# Tuning a helical minibinder against a cichlid CARD protein

The starting design is a 78-residue minibinder with three helices, two of which rest against a CARD domain-containing protein from cichlid fish (Cichlidae).

Starting design: SLLSPEEAIEAFFEIAERALREFAEDPDADPDEALREVRREMEEVLRQSEDPEAVREVAEQIADAAGFRLRLLDFARQ

Target, possibly one domain of the full protein: TASQQEKLQSRTDFVWRVSKEILTQLLEALVTDRVLNDLEKASIVEGNLVTADKARDLIDTVKKKGGTASRIMIRHLQTIDPTLSSELHLSFEPSINGRRWMDR

The predicted pose of the binder on its target:
């Protein structure tokens, strides 16, 4: 019905907005930690039309910077979106001060 | 018979949610292949829809959100 369609459209808008918010917060955190500079952030945001491709570009960029950079990014992901690890059923050390993605 | 817009949108959500669940359960799954399958299944739903142009943008939005999530999940489990 029209009411059900409006509810589904609202859910779609919410999911899309959450994805963009996670990406925005993550990019800002990585610039603050100097994992990325402003030019790299701009390249990721402006060089990709769709949010999924921005994620791919971000991930590729961080991986090229090495394991420390990757661990920093994962730490921010857990802070910004703590449900991520439960969706993967990960075998990390759960419940350790909420930092099961990384030691320190 | 053809799918109403409501039925099509419900199918888009089911496709994306199933893809994410299946990806999380298979450590060898490739996120790019999973996203391609999502898009292929959504195109099939569009072909069965009463008014595919009325729901095409919704399909693209859901697929993009799914692709975003798939790539983050893949990265986090590396």
């Amino acid at each position: 019905t029209a009411s059900q369609q409006e509810k589904l459209q609202s859910r779609t808008d919410f999911v899309w907005r959450v994805s963009k918010e996670i990406l925005t917060q993550l990019l800002e955190a990585l610039v603050t930690d100097r994992v990325l500079n402003d030019l790299e952030k701009a390249s990721i945001v402006e060089g990709n039309l769709v949010t999924a491709d921005k994620a791919r570009d971000l991930i590729d960029t961080v991986k090229k910077k090495g394991g420390t950079a990757s661990r920093i990014m994962i730490r921010h992901l857990q802070t910004i979106d703590p449900t991520l690890s439960s969706e993967l059923h990960l075998s990390f050390e759960p419940s350790i001060n909420g930092r099961r993605w990384m030691d320190r | 018979s053809l799918l109403s817009p409501e039925e099509a949108i419900e199918a888009f959500f089911e496709i994306a949610e199933r893809a994410l669940r299946e990806f999380a359960e298979d450590p060898d799954a490739d996120p790019d292949e999973a996203l391609r399958e999502v898009r292929r299944e959504m195109e099939e739903v569009l072909r069965q829809s009463e008014d595919p142009e009325a729901v095409r943008e919704v399909a693209e939005q859901i697929a993009d959100a799914a692709g975003f999530r798939l790539r983050l999940l893949d990265f986090a489990r590396q």

Binder helix 3 supplies most of the interface. Its D64 hydrogen-bonds to the target backbone, F68 and F75 lie against largely hydrophobic surfaces, and R69 pairs with acidic side chains. Helix 1 runs alongside, meeting target Q4, L8, R11 and T12.

All structures and binding outcomes here are computer predictions, with nothing measured in the laboratory. Each candidate is made from the best design so far, called the baseline, and compared with it. Mutations are always in the binder.

## A76→L

Problem: Binder A76, near the end of helix 3, touches target W101. What does a larger hydrophobic side chain do here?

Solution: The candidate scores far above the starting design and becomes the baseline. Leucine reaches target I74, L77 and L84, and binder L72 also gains contact with L84. It probably fills a hydrophobic space that alanine leaves open.

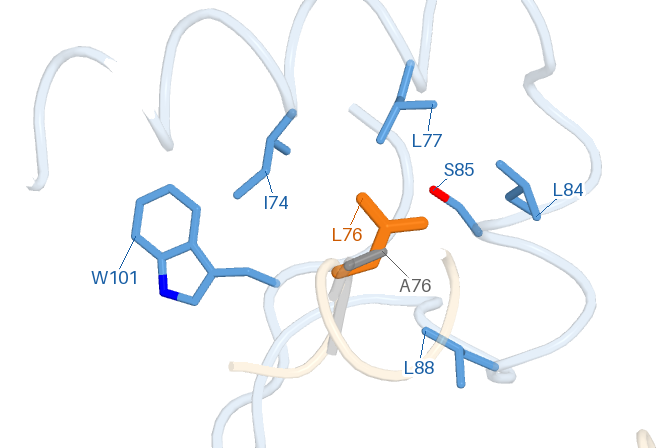
A76→L, with the old side chain in gray, the new one in orange, and target residues including I74, L77 and L84 in blue. The close-ups each come from a single predicted structure, whose polar contacts are dashed; the text goes by what most predictions agree on, which may be fewer bonds.

## D64→E + R69→E + L73→E

Problem: Binder D64 hydrogen-bonds to the backbone of target T51 and A52, R69 forms salt bridges with target D81 and E87, and L73 lies against target L84 and L88. How does helix 3 fare with glutamate at all three?

Solution: It scores far below the baseline, and no reliable bound arrangement emerges. Charge repulsion and lost hydrophobic contact are plausible causes, but their effects cannot be separated.

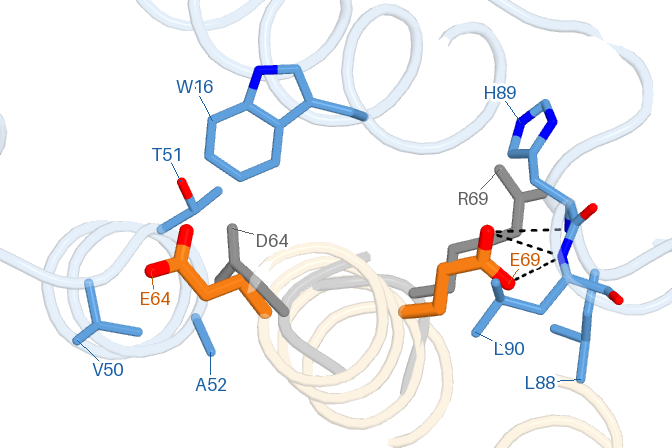
R69→E and D64→E, with target residues including W16, T51, A52 and L88.

## V58→S

Problem: Binder V58, on helix 3, rests against target T12. What follows when it becomes a small, polar serine?

Solution: Serine scores far above the baseline and is carried forward. It only grazes T12. Elsewhere, binder A16 and A65 gain contact with target F92, and binder L72 with target I59, while binder R69 loses its bonds to target T83 and E87. A smaller residue may let the helices settle differently, though the local contacts do not explain the gain.

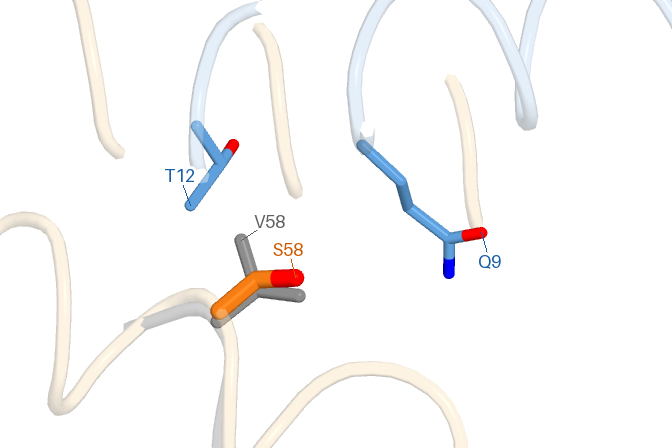
V58→S beside target Q9 and T12.

## A16→L + E17→W + Q61→I

Problem: On helix 1, A16 and E17 touch target F92, and E17 forms a salt bridge with target R11. On helix 3, Q61 lies against target W16. What if all three become more hydrophobic?

Solution: The result is far below the baseline. Binder L16 finds no lasting partner, W17 meets target W101, and I61 touches target T12 and W16. Losing the salt bridge may contribute, although no mutation is tested alone.

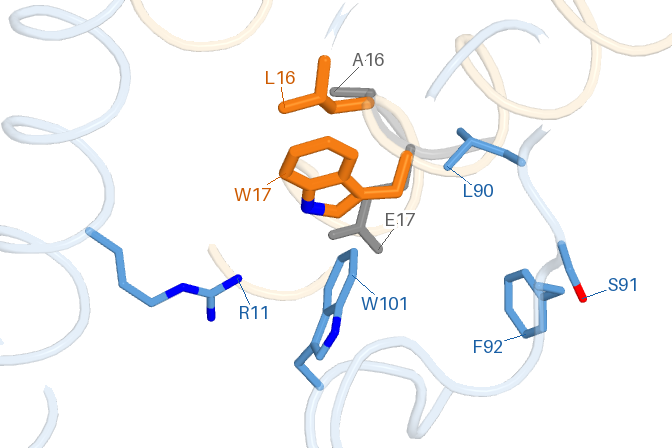
E17→W and A16→L, with target residues including R11, F92 and W101.

## R69→A

Problem: In the baseline, binder R69 pairs with target D81 and lies along target L84, F92 and P94. What happens when it is trimmed to alanine?

Solution: This candidate scores far below the baseline, and its placement on the target becomes uncertain. Arginine probably matters both for its charge, which complements an acidic patch, and for the packing of its long side chain.

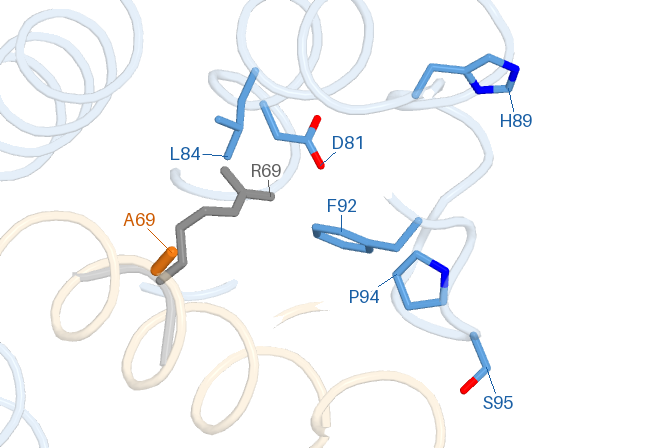
R69→A, with target residues including D81, L84, F92 and P94.

## D64→I

Problem: Binder D64 hydrogen-bonds to target W16 and to the backbone of target T51 and A52. How does a nonpolar isoleucine compare?

Solution: It scores below the baseline. Isoleucine still touches target W16 and V50, but the hydrogen bonds are gone. T51 and A52 begin a target helix, where exposed backbone NH groups likely favor an acceptor such as aspartate.

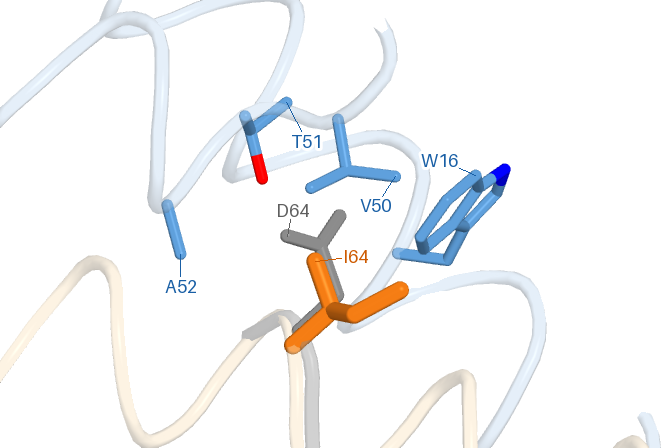
D64→I among target W16, V50, T51 and A52.

## A24→M + R69→Y + L72→F

Problem: Binder A24 touches target L88, R69 pairs with target D81, and L72 contacts target I59, L77 and L84. What comes of introducing a methionine and two aromatic rings?

Solution: Together they score far below the baseline. Binder M24 meets target S91, F72 extends to target L26 and A55, and Y69 touches target L84 with no salt bridge. Given the result of R69→A, losing arginine is a likely contributor.

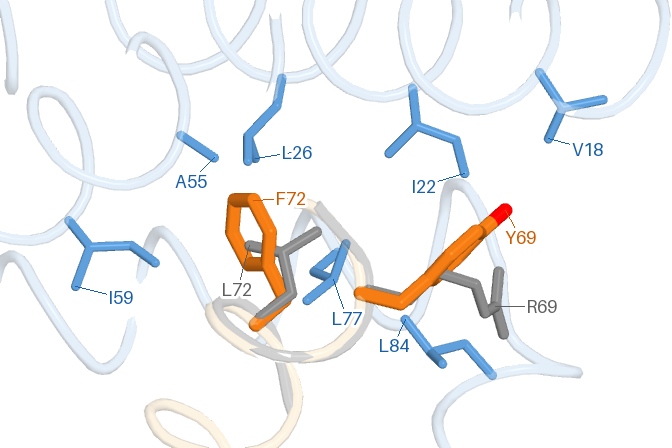
L72→F and R69→Y, with target residues including L26, A55, I59 and L84.

## F75→W

Problem: Binder F75 sits among target I59, K63, S70, M73 and I74. How does this pocket respond to a larger ring?

Solution: Tryptophan scores far below the baseline. It touches the same residues, while neighboring binder L76 loses contact with target S85. So small a change in contacts hardly explains the drop, but the bulkier indole may fit the pocket poorly.

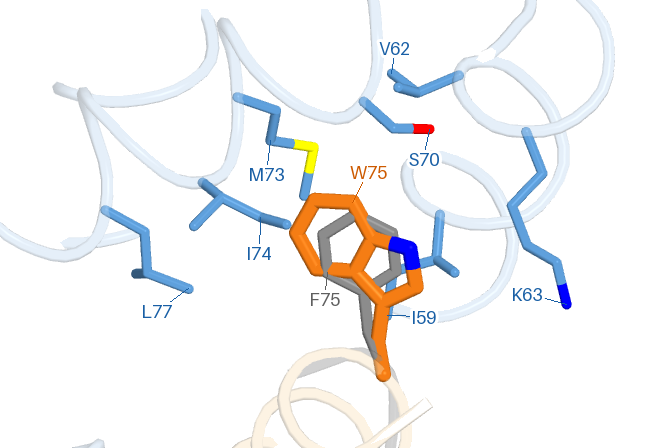
F75→W, with target residues including I59, K63, M73 and I74.

## A16→F + Q61→K + I62→L

Problem: Binder A16 touches target F92, Q61 touches target W16, and I62 touches target T12 and F92. What is the combined effect of a new ring, a positive charge and a differently branched side chain?

Solution: The candidate scores above the baseline, and all three mutations are kept. Binder F16 and L62 both reach target V15, while K61 stays against target W16 and adds a salt bridge to target D13. Binder R69 also regains its bridge to target E87. Packing and charge pairing may both help, but the credit belongs to the set.

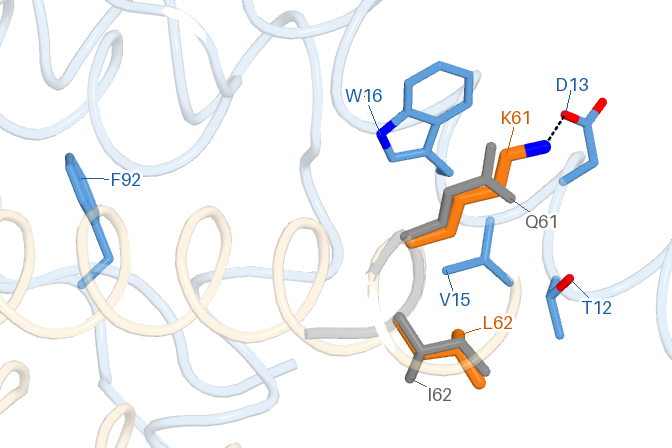
Q61→K and I62→L, with target residues including T12, D13, V15 and W16.

## D64→I + G67→W + F68→L

Problem: Binder D64 bonds to the target backbone, G67 just brushes target A52, and F68 nestles among target S19, I22, L23, T51 and A55. How does reshaping this stretch of helix 3 turn out?

Solution: It scores far below the baseline. Binder W67 rests on target A52, but I64 keeps only target W16, and L68 only target S19. The loss of aromatic packing probably adds to the cost of replacing aspartate.

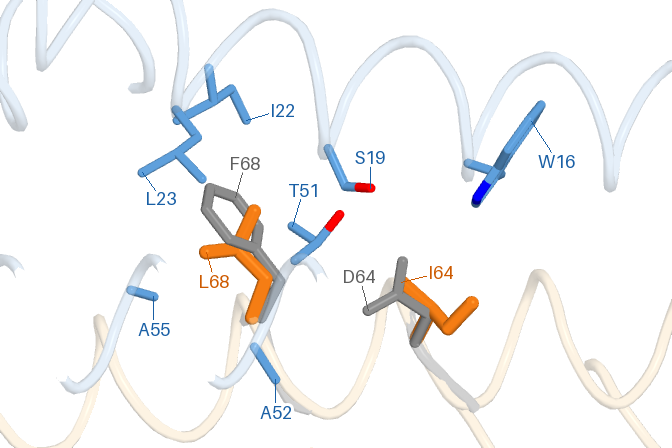
F68→L and D64→I, with target residues including W16, S19, I22 and L23.

## D64→E

Problem: Binder D64 accepts hydrogen bonds from target W16 and the backbone of target T51 and A52. What if the same charge sits on a longer side chain?

Solution: Glutamate scores below the baseline. It bonds to W16 and T51 but misses the A52 backbone, which suggests that the exact position of the carboxylate matters.

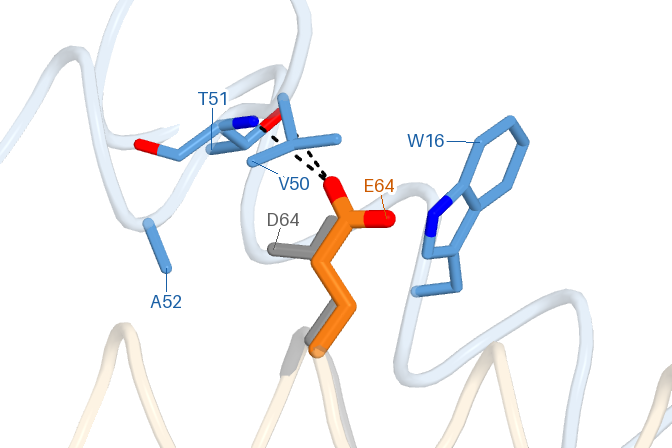
D64→E beside target W16, V50, T51 and A52.

## D64→Y

Problem: The short binder D64 tucks against target W16, V50 and T51. How does tyrosine, with its ring and hydroxyl, do in that space?

Solution: This candidate falls far below the baseline. Tyrosine touches target W16, S19, K20 and T51 but makes none of aspartate's hydrogen bonds. It is probably too long to present its hydroxyl to the same backbone groups.

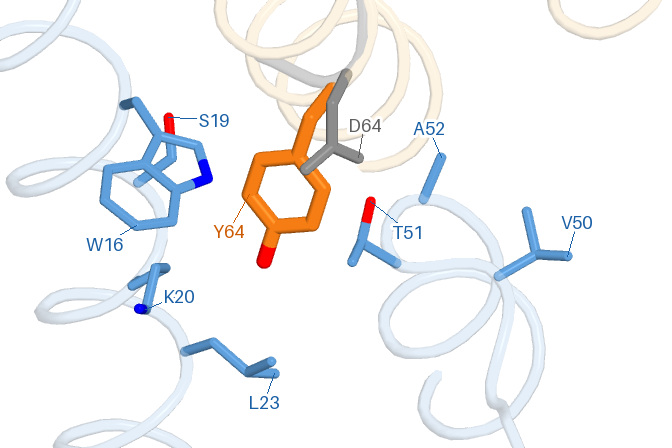
D64→Y, with target residues including W16, S19, K20 and T51.

## L73→F

Problem: Binder L73 leans on target L84 and L88. What does an aromatic replacement change?

Solution: It scores about level with the baseline, so leucine stays. Phenylalanine keeps both partners and also touches target E87. This surface seems to accept either hydrophobic shape.

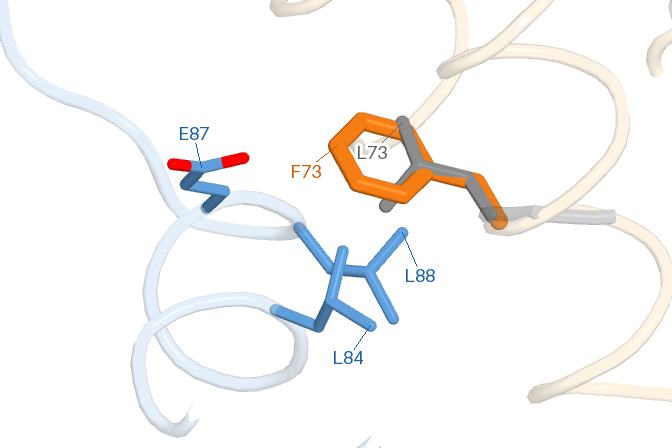
L73→F against target L84, E87 and L88.

## K61→E

Problem: Binder K61 forms a salt bridge with target D13 and lies along target W16. What does reversing its charge do?

Solution: The candidate scores about the same as the baseline, which keeps lysine. Glutamate sits near the like-charged D13, but it holds the W16 contact and hydrogen-bonds to target T12. Either the new bonding compensates, or the salt bridge contributes little.

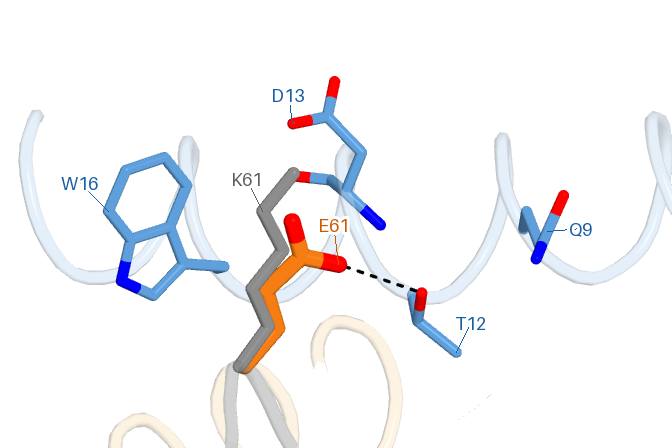
K61→E with target Q9, T12, D13 and W16.

## K61→Y + D64→K + R71→L

Problem: Binder K61 pairs with target D13, D64 bonds to the target backbone, and R71 touches target A55 and the like-charged target R56. How does this redistribution of charge fare?

Solution: It scores below the baseline. Binder Y61 contacts target T12, D13 and W16, L71 contacts target A52 and R56, and K64 retains only target W16. The hydrogen bonds lost at position 64 are a likely cause, though the other mutations may help or hurt.

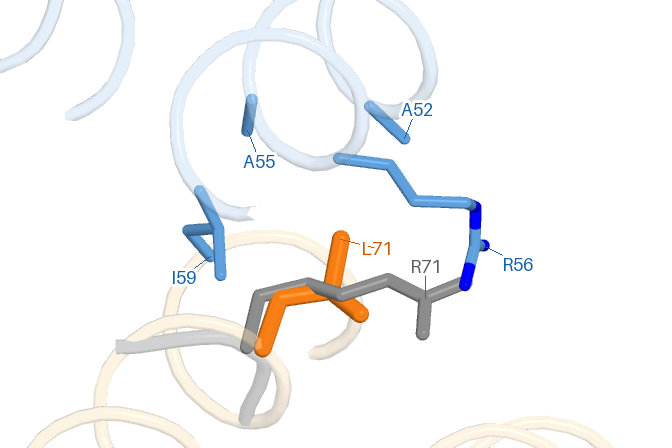
R71→L with target A52, A55, R56 and I59.

## R71→Y

Problem: Binder R71 rests on target A55 and brings its positive charge close to target R56. What happens with a neutral tyrosine as the only mutation?

Solution: Tyrosine scores on a par with the baseline and is not adopted. It lies against target A52 and R56, and binder D32 gains a salt bridge to R56. The neighboring positive charges apparently cost little.

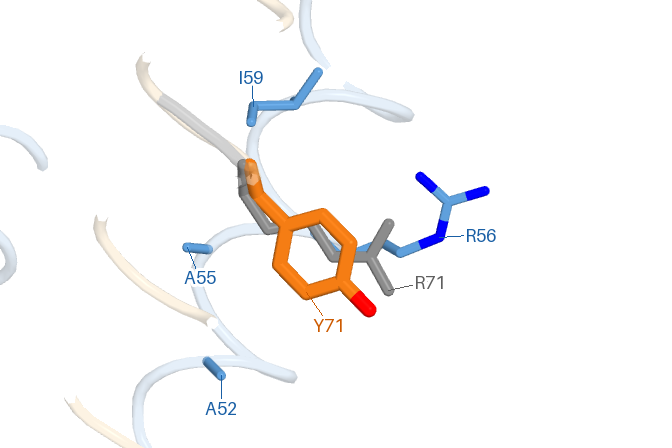
R71→Y beside target A52, A55, R56 and I59.

## F12→M + L46→I + A65→Q

Problem: Binder F12 on helix 1 and L46 on helix 2 make no consistent target contact, while A65 skims target V15, W16 and S19. What follows from changing all three?

Solution: The candidate scores far below the baseline. Binder M12 reaches target L8, I46 stays off the interface, and Q65 hydrogen-bonds to target S19. The whole binder shifts, and the start of helix 1 loses contacts with target Q4, Q5 and L8. Glutamine may crowd the interface, or the other mutations may disturb the binder's own packing.

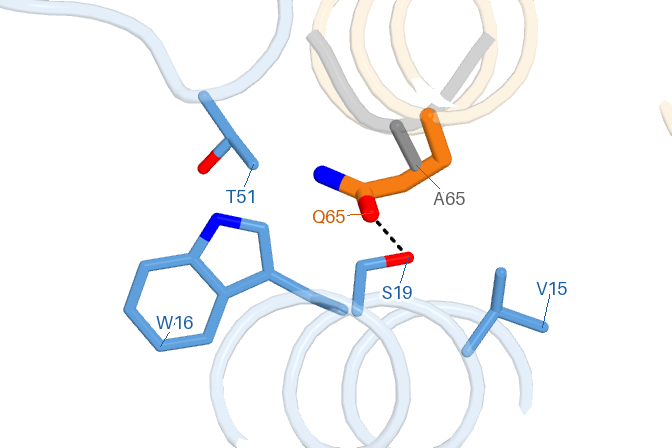
A65→Q with target V15, W16, S19 and T51.

## D64→N

Problem: Binder D64 bonds to target W16 and the backbone of target T51 and A52. How does asparagine, similar in shape but uncharged, compare?

Solution: Asparagine scores below the baseline. It preserves the backbone bonds but loses the hydrogen bond to W16 and the contact with target V50. The site seems to prefer aspartate's charge and paired acceptor oxygens as well as its length.

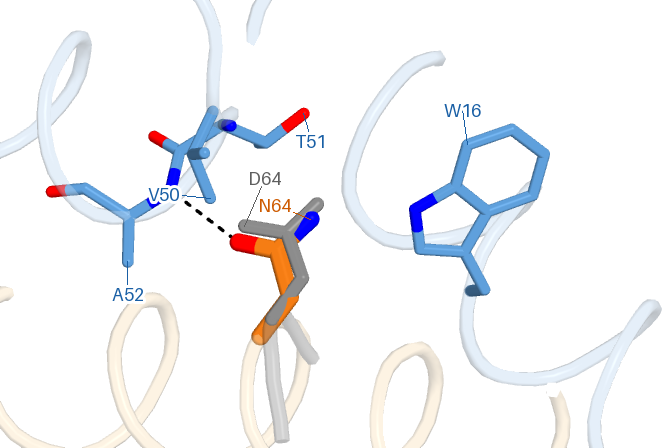
D64→N among target W16, V50, T51 and A52.

## L76→V

Problem: Binder L76 contacts target I74, L77 and L84. What is the effect of shortening it to valine?

Solution: The two score about equally, and leucine remains. Valine touches target L84 and L88. Both side chains reach L84, which alanine does not, so a branched hydrophobic residue there may be enough.

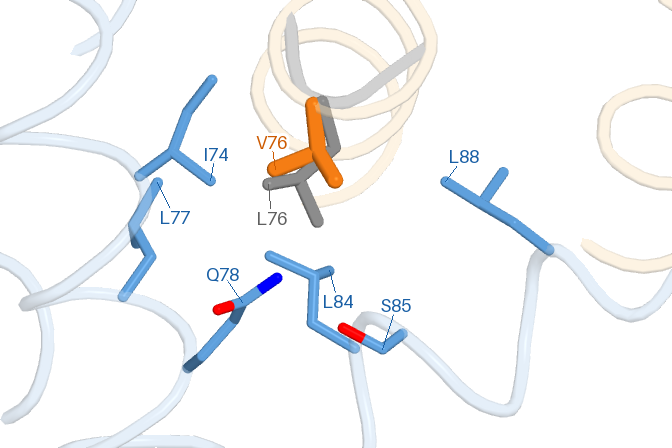
L76→V, with target residues including I74, L77, L84 and L88.

## The resulting design

The best design of the series carries A16→F + V58→S + Q61→K + I62→L + A76→L. It scores far above the starting design, and its interface is predicted with confidence.

Final sequence: SLLSPEEAIEAFFEIFERALREFAEDPDADPDEALREVRREMEEVLRQSEDPEAVRESAEKLADAAGFRLRLLDFLRQ

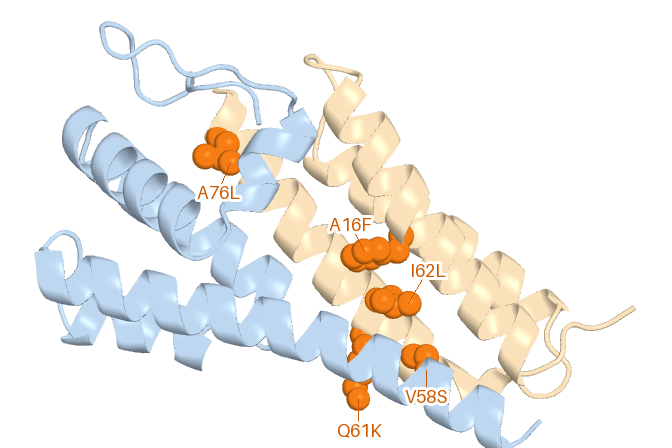
The final complex, with the target in pale blue, the binder in pale orange, and side chains that differ from the start as orange spheres.

## What this target wants from a binder

The predictions favor a helix that combines two polar anchors with a hydrophobic face. At binder position 64, aspartate meets target W16 and the start of a target helix, and it scores above glutamate, asparagine, isoleucine and tyrosine. At position 69, arginine complements target D81 and E87.

On the binder's hydrophobic face, the predictions favor phenylalanine at 75 and leucine or valine at 76, while 73 takes leucine or phenylalanine. F68, L72 and the small A65 are sensible to keep, although they are changed only in combinations. Serine is preferred to valine at 58, and F16, K61 and L62 help as a group. Positions 61 and 71 tolerate the changes of charge tested singly.

For predicted binding, the changes to avoid are replacing either polar anchor, enlarging position 75 to tryptophan, and leaving position 76 as small as alanine.